User: The target is a cupin from Actinomycetes.

Target sequence: MAETSGTGLPRILADTSVLAQTHDAAASGAVFRLTMDPRDLDANVIALPAGGTIEDHVGPDLDVLLHIVSGGGVLSTDGGDVRLSPGKLVWLPRRSRRAFAAGPDGLSYLSVHGRKPGLGLSQRPGP

Starting nanobody, numbered sequentially: QVQLQESGGGLEQPGGSLRLSCATSGVSVSSVIMGWYRQAPGKQRELVATFFRVGTTQYADFVEGRFTISRDNAKNTVYLQMNGLRPEDTAVYYCHAEKVSLSGEDSDEYWGQGTQVTVSS

Here is the predicted structure of the unmutated complex.
Amino acid sequence: MAETSGTGLPRILADTSVLAQTHDAAASGAVFRLTMDPRDLDANVIALPAGGTIEDHVGPDLDVLLHIVSGGGVLSTDGGDVRLSPGKLVWLPRRSRRAFAAGPDGLSYLSVHGRKPGLGLSQRPGP
Amino acid sequence: QVQLQESGGGLEQPGGSLRLSCATSGVSVSSVIMGWYRQAPGKQRELVATFFRVGTTQYADFVEGRFTISRDNAKNTVYLQMNGLRPEDTAVYYCHAEKVSLSGEDSDEYWGQGTQVTVSS
């Protein structure tokens, strides 16, 4: 039996600067996700095109750490607006309100948080 | 209502090839993250390949370049081309669709019924 499906050894998973360059420039969303099982963390690299947004919302009951990889923009919070630029670490406390607006060069970032217990399985007729 | 229907599984020899298809309805394959998972007897379901909404792909390490996921928006279908098959690839293969919030923290997931791939001589 193979020992692991990608979780057995320390290894490089991705180069985030390369990920930021290889996606559809008009689309928003994840370009990388942490996927091995078992794991204690979830992580994504998210890309927004120029002028892209993440609408105002209240975050989950988990703290989230962001690292800004490329581009820039504005994080809006109940405490005011925060300007984002590459290299910044951003703390998003659980259940905090936030919105994002990408600048003219777009915005990409790594997000990391503790792993929630698995969400529901496939949607079935009648559940 | 989202439905995923896999096809293309079967019996193959080591070193052979199969192409799995996932015909999708109820959602555009271009609007969600599409993926393939597999589950061998007695093992946990594990990710094989992902086709992100943005057009990029990600593969599990065990794929080692042998499989290719692709998306055909016009046919609303996702494929897994499987080359260089090994006995260890024997499993039920499931198509998966995921609508994910941009934060990556909330999602709806949809699964197909699976198609059996068996590799033996």

All structures and binding effects here are computational predictions, not experimental measurements.

Would mutating the binder's isoleucine 33 to leucine, phenylalanine 52 to methionine and glutamate 109 to tyrosine improve it?

Model: No, predicted binding is equivalent, so the starting design remains the parent. Despite a shifted pose, Met52 in CDR2 covers target Ala30 through Arg33 as phenylalanine does. Leu33 still only grazes target Arg33, while Tyr109 settles against target Leu119.

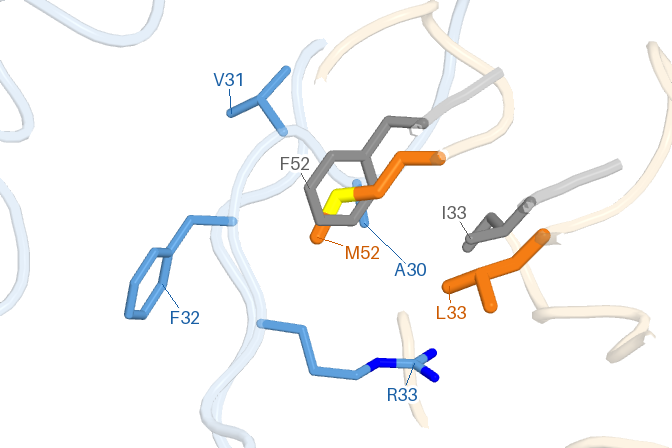
Phenylalanine 52 to methionine and isoleucine 33 to leucine beside target Ala30 through Arg33, with old side chains gray, new ones orange and target residues blue. Here and below, any dashes link polar atoms that lie close in one sampled model; the text follows the consensus of the predictions, so the two can differ.

User: Isoleucine 33 to tyrosine, glutamate 105 to threonine and aspartate 106 to threonine: good idea or bad?

Model: Good idea; predicted affinity rises, and this becomes the parent. In CDR1, Tyr33 reaches further than isoleucine, packing against target Ala30 and Arg33 and hydrogen-bonding to Ala30's backbone. In CDR3, Thr105 keeps target Pro60 and adds His113. Thr106 lies against target Asp42, which might repel aspartate, and hydrogen-bonds to target Asn44 and His113. The pose shifts, linking framework Tyr37 and Arg45 to target Thr35 and Asp37. No single mutation can take the credit.

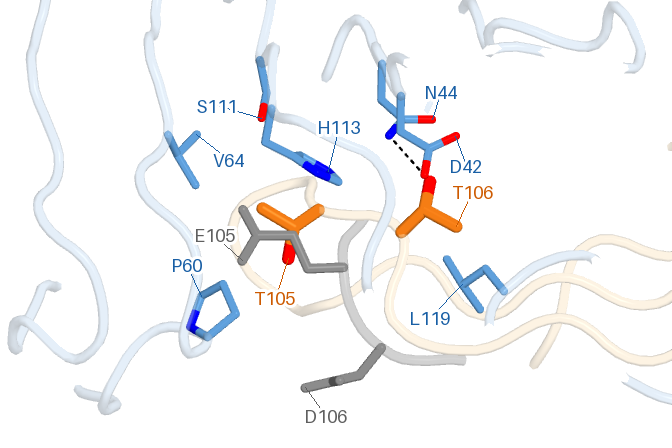
Glutamate 105 and aspartate 106 to threonine near target Asp42, Asn44, Pro60 and His113.

User: Do valine 54 to isoleucine, glutamine 58 to asparagine and threonine 106 to aspartate tighten or loosen the modelled complex?

Model: They loosen it greatly, leaving no reliable pose. The parent's Val54 and Gln58 hardly reach the target, so returning an acid to the neighborhood of target Asp42 is the likelier cause.

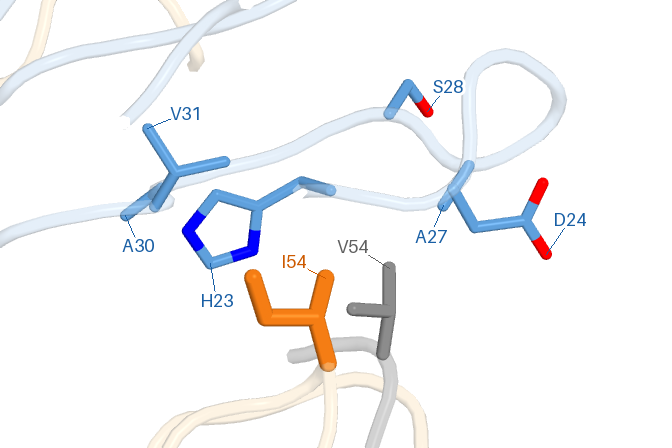
Valine 54 to isoleucine near target Ala27, Ser28 and Val31.

User: Identify the impact of tyrosine 33 to arginine, phenylalanine 51 to leucine and glutamate 98 to arginine.

Model: Predicted binding strength falls sharply, with no credible complex. The parent's Tyr33, Phe51 backbone and Glu98 all engage target Arg33. Replacing its salt-bridge partner and surrounding it with positive charge probably repels it.

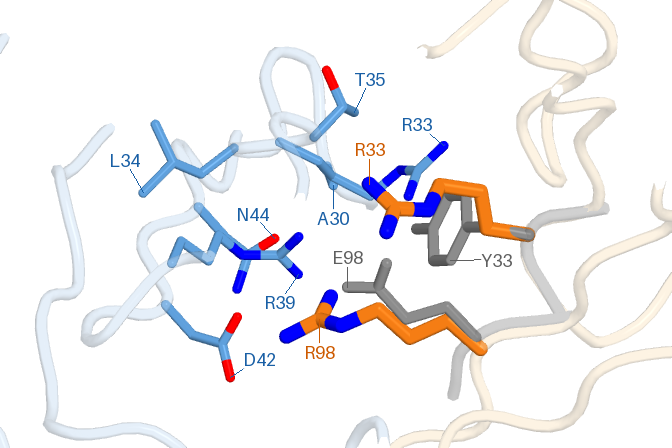
Tyrosine 33 and glutamate 98 to arginine, overlaid on the parent's pose near target Arg33 and Arg39.

User: With tyrosine 33 to aspartate, arginine 53 to tyrosine and threonine 106 to lysine, variant and parent bind about equally. True or false?

Model: False; the variant is predicted to bind worse. Asp33 salt-bridges target Arg33 but gives up Ala30, and Tyr53 preserves the bond to target Ser28's backbone. Lys106 trades threonine's hydrogen bonds for likely repulsion from target Arg39 and Arg115.

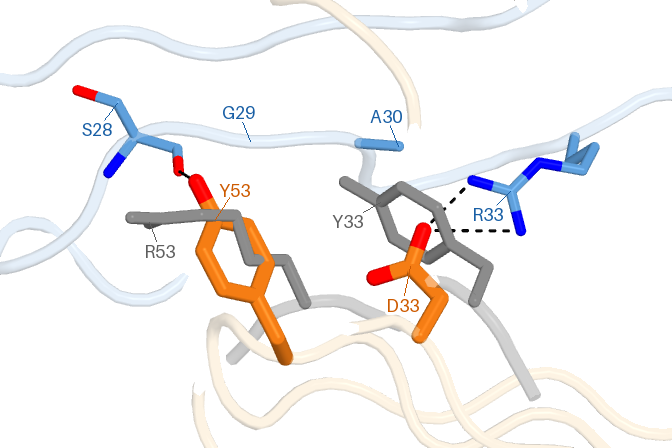
Arginine 53 to tyrosine and tyrosine 33 to aspartate near target Ser28, Ala30 and Arg33.

User: Would ordering tyrosine 33 to histidine, leucine 102 to phenylalanine and threonine 105 to isoleucine give me a better binder?

Model: No, a worse one by prediction. Phe102 and Ile105 add greasy contact with target Leu48 and Leu62, respectively. But the shorter His33 loses the bond to target Ala30, and the shifted pose separates the framework from target Thr35 and Asp37, perhaps outweighing those gains.

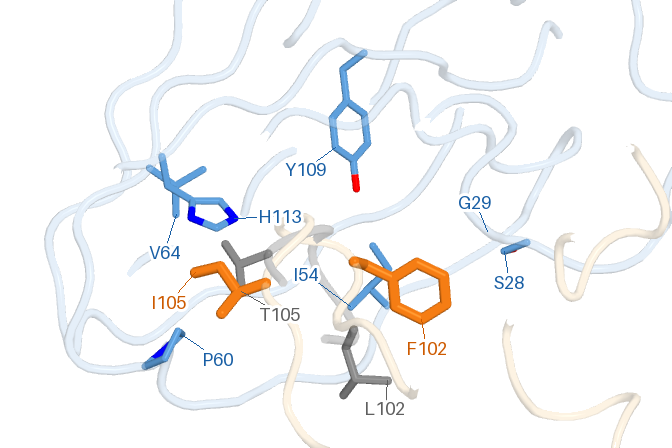
Leucine 102 to phenylalanine and threonine 105 to isoleucine near target Ile54, Pro60 and His113.

User: Are leucine 102 to aspartate, serine 103 to glutamine and glycine 104 to arginine a good idea?

Model: A bad idea; predicted binding drops. Asp102 leaves target Ile54, and Gln103 loses serine's hydrogen bonds to target His57 and Tyr109. Arg104 forfeits glycine's backbone bonds to target Asn44 and Ser111 and brings positive charge near target Arg98.

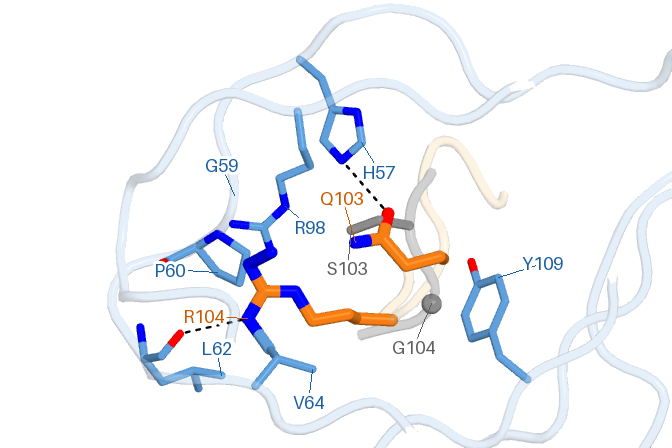
Glycine 104 to arginine and serine 103 to glutamine near target His57, Arg98 and Tyr109.

User: How does the modelled complex respond to phenylalanine 52 to leucine, threonine 106 to tryptophan and aspartate 108 to asparagine?

Model: It loosens considerably. Leu52 still covers target Val31, and the parent's Asp108 contributes little contact. Trp106, probably too bulky for threonine's site, abandons target Asp42, Asn44 and His113, and neighboring Gly104 also loses target Asn44.

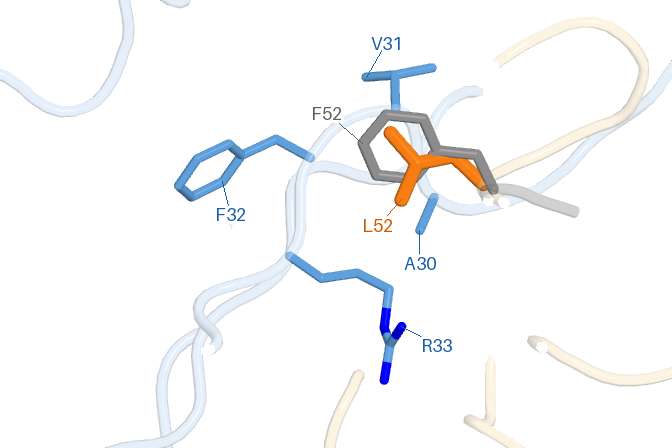
Phenylalanine 52 to leucine beside target Val31, Phe32 and Arg33.

User: What is the effect of tyrosine 33 to histidine, leucine 102 to phenylalanine and serine 107 to phenylalanine?

Model: Predicted binding weakens greatly, and no dependable pose emerges. The first two mutations also appear in an earlier losing round. Phe107 may add strain where serine's backbone bonds to target Lys116, but that is uncertain.

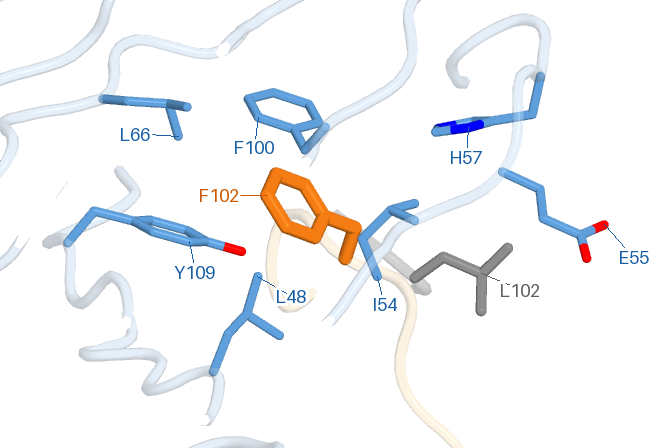
Leucine 102 to phenylalanine near target Leu48, Ile54 and Tyr109.

User: Phenylalanine 51 to tyrosine, phenylalanine 52 to leucine and threonine 106 to proline leave binding about equal. True or false?

Model: True, as predicted, and the parent stays. Tyr51 loses the backbone bond to target Arg33, and Pro106 swaps hydrogen bonds for packing against target Leu62 and His113. In the shifted pose, Leu52 spans target Ala30 through Arg33 and the binder's Gln58 engages target Phe32, which may compensate.

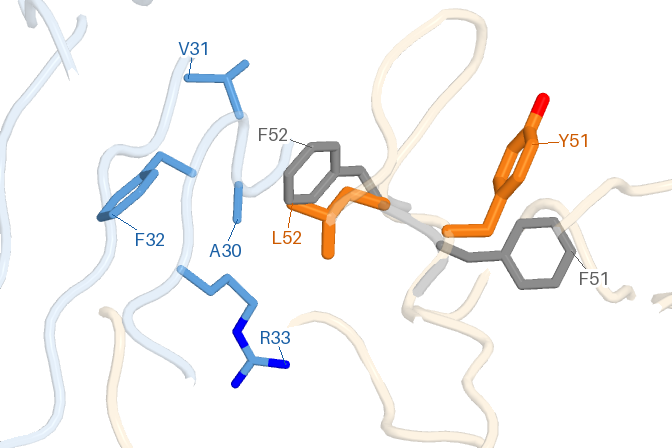
Phenylalanine 52 to leucine and phenylalanine 51 to tyrosine beside target Ala30 through Arg33.

User: Would arginine 53 to histidine, threonine 56 to valine and threonine 106 to serine make a better binder?

Model: No, a worse one is expected. His53 keeps arginine's contacts and Val56 gains target Val31. Ser106, however, loses its hold on the target, suggesting that threonine's methyl helps seat the loop.

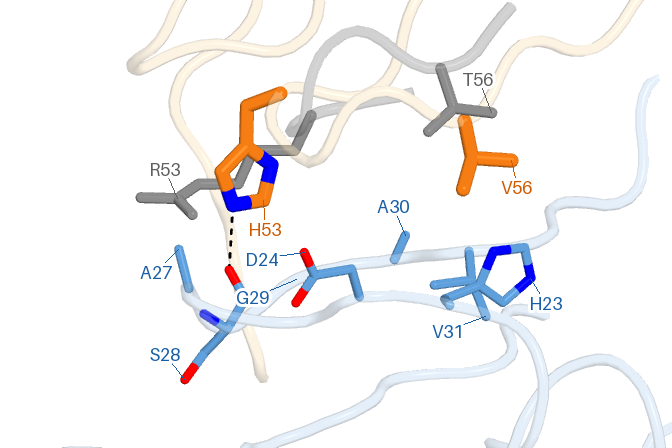
Arginine 53 to histidine and threonine 56 to valine near target Ser28, Gly29 and Val31.

User: Serine 31 to asparagine, leucine 102 to alanine and serine 107 to aspartate: good idea or bad?

Model: Good idea; predicted affinity rises, making this the parent. Asn31 has no stable target contact, Ala102 only brushes target Ile54, where leucine packs, and Asp107 retains the backbone bond to target Lys116. The binder's Glu98 gains a salt bridge to target Arg39. Extra negative charge may suit this basic region, but the mutated residues' contacts don't explain the gain.

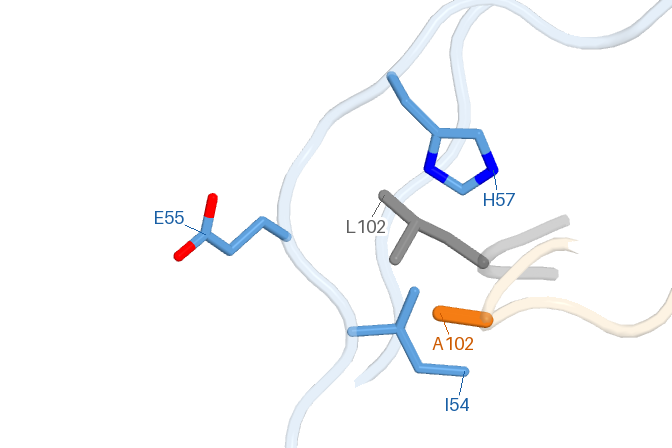
Leucine 102 to alanine near target Ile54, Glu55 and His57.

User: Do threonine 50 to aspartate, glutamate 98 to tryptophan and serine 103 to histidine tighten or loosen the modelled complex?

Model: They loosen it drastically, with no trustworthy pose. The parent's Thr50 hydrogen-bonds to target Arg33, and tryptophan cannot replace Glu98's salt bridges. Histidine may also crowd serine's niche among target Ile54, His57 and Phe100.

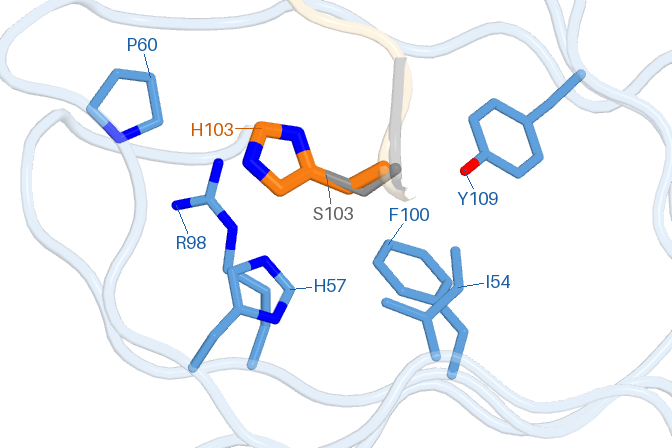
Serine 103 to histidine near target Ile54, His57 and Phe100.

User: Identify the impact of serine 103 to methionine, threonine 106 to leucine and aspartate 107 to tyrosine.

Model: Predicted binding strength decreases steeply, without a convincing pose. Methionine and leucine add bulk and remove hydroxyls from positions that bond to target His57 and Asn44, while tyrosine removes a charge near target Lys116. Any of these could contribute.

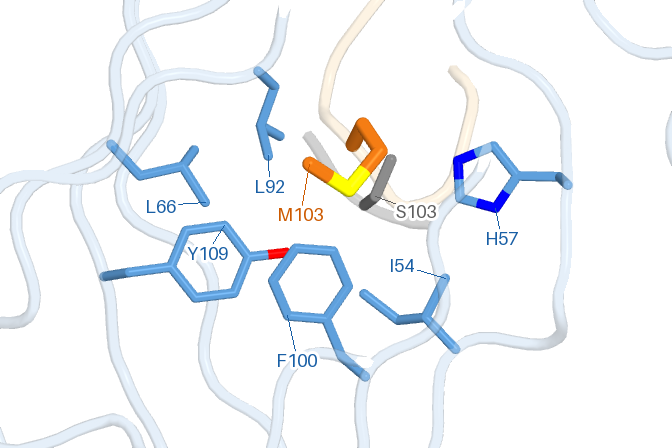
Serine 103 to methionine near target Ile54, His57 and Phe100.

User: Alanine 102 to isoleucine, serine 103 to tyrosine and threonine 106 to glutamate make little difference. True or false?

Model: False; predicted binding is far worse, and the pose is unresolved. Tyr103 probably overfills serine's niche, while Glu106 would place an acid beside target Asp42.

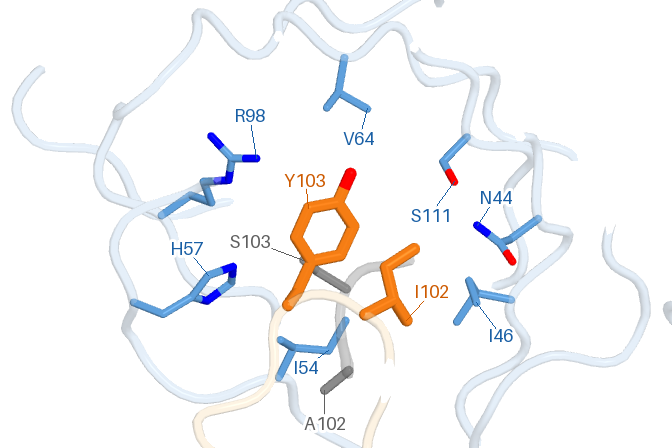
Serine 103 to tyrosine and alanine 102 to isoleucine near target Ile46, Ile54 and His57.

User: Should I order arginine 53 to methionine, serine 103 to asparagine and threonine 105 to leucine?

Model: No, the prediction is much worse, with no settled pose. The parent's Arg53 rests against target Ala25, Gly29 and Val31, and Thr105 against target Pro60 and His113. Even asparagine may be too large at 103, though this round cannot separate the causes.

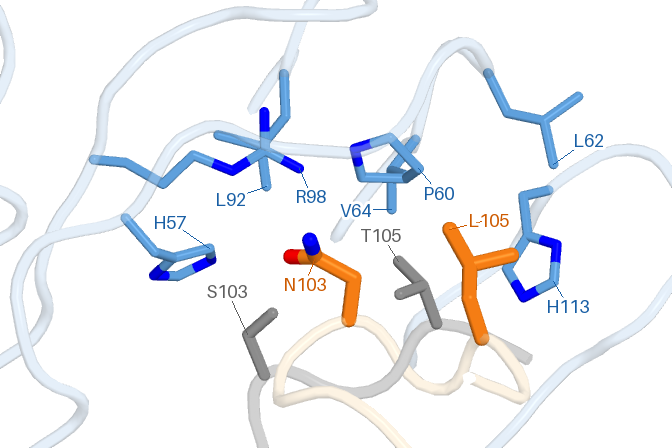
Serine 103 to asparagine and threonine 105 to leucine near target His57, Pro60 and His113.

User: Good idea or bad: tyrosine 33 to asparagine, threonine 105 to glutamate and threonine 106 to serine?

Model: Bad idea; predicted binding plunges. Glu105 gains a salt bridge to target Arg98, but Asn33 only skims target Ala30 and Ser106 loses the bond to target Asn44. The pose shifts, weakening framework contact too.

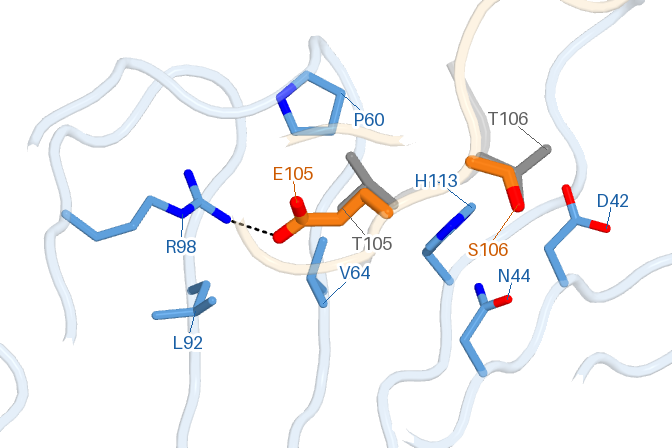
Threonine 105 to glutamate and threonine 106 to serine near target Asn44, Arg98 and His113.

User: Do phenylalanine 52 to leucine, serine 103 to aspartate and aspartate 108 to proline tighten or loosen the modelled complex?

Model: They loosen it markedly. Leu52 keeps phenylalanine's contacts, and Asp103 retains target His57 and salt-bridges target Arg98, though burying a charge may be costly. Pro108 may distort the loop, since the binder's Asp107 and Glu109 lose their bonds to target Lys116 and Gly120.

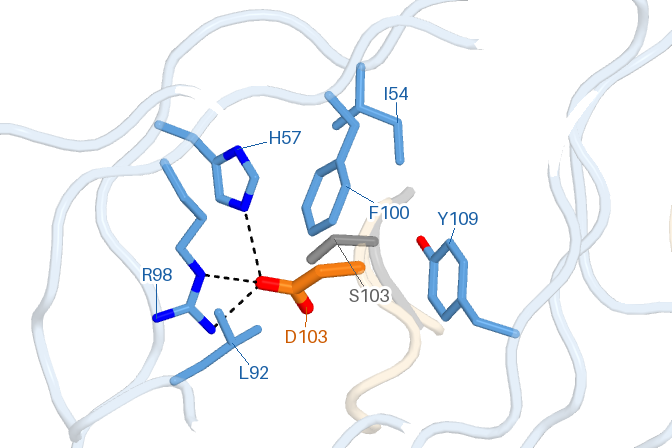
Serine 103 to aspartate near target His57, Arg98 and Phe100.

User: Which design is best overall, and what does this target want?

Model: The best carries the binder's Tyr33, Thr105 and Thr106, then Asn31, Ala102 and Asp107. It is predicted to bind far better than the start, with moderate confidence in the interface.

Final sequence: QVQLQESGGGLEQPGGSLRLSCATSGVSVSNVYMGWYRQAPGKQRELVATFFRVGTTQYADFVEGRFTISRDNAKNTVYLQMNGLRPEDTAVYYCHAEKVSASGTTDDEYWGQGTQVTVSS

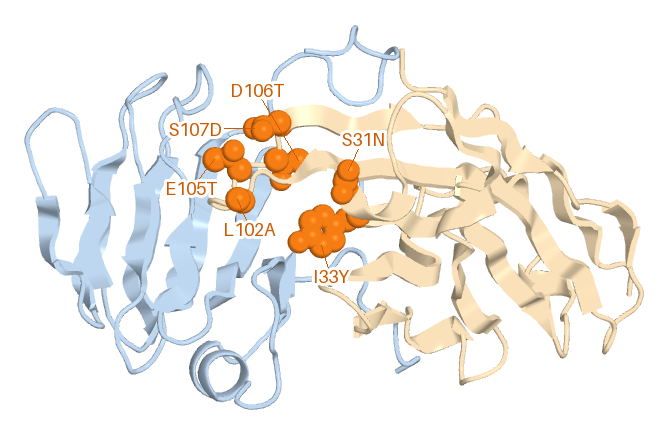
The final complex, with target pale blue, binder pale orange and side chains differing from the start as orange spheres.

The predictions favor surrounding target Arg33 with the binder's Tyr33, Thr50 and acidic Glu98, plus a hydrophobic residue at 52 against target Val31. Framework Tyr37 and Arg45 hold target Thr35 and Asp37.

In CDR3, they favor small residues that let the backbone hydrogen-bond to the target: Ala102, Ser103, Gly104, Thr105 and Thr106, followed by Asp107. Every variant replacing Ser103 fares worse, and at 106 only a proline variant keeps pace.

They argue against bulk at 103, charge or bulk at 106, and positive charges facing the target's arginines. Because the mutations come in groups, each individual preference remains an inference.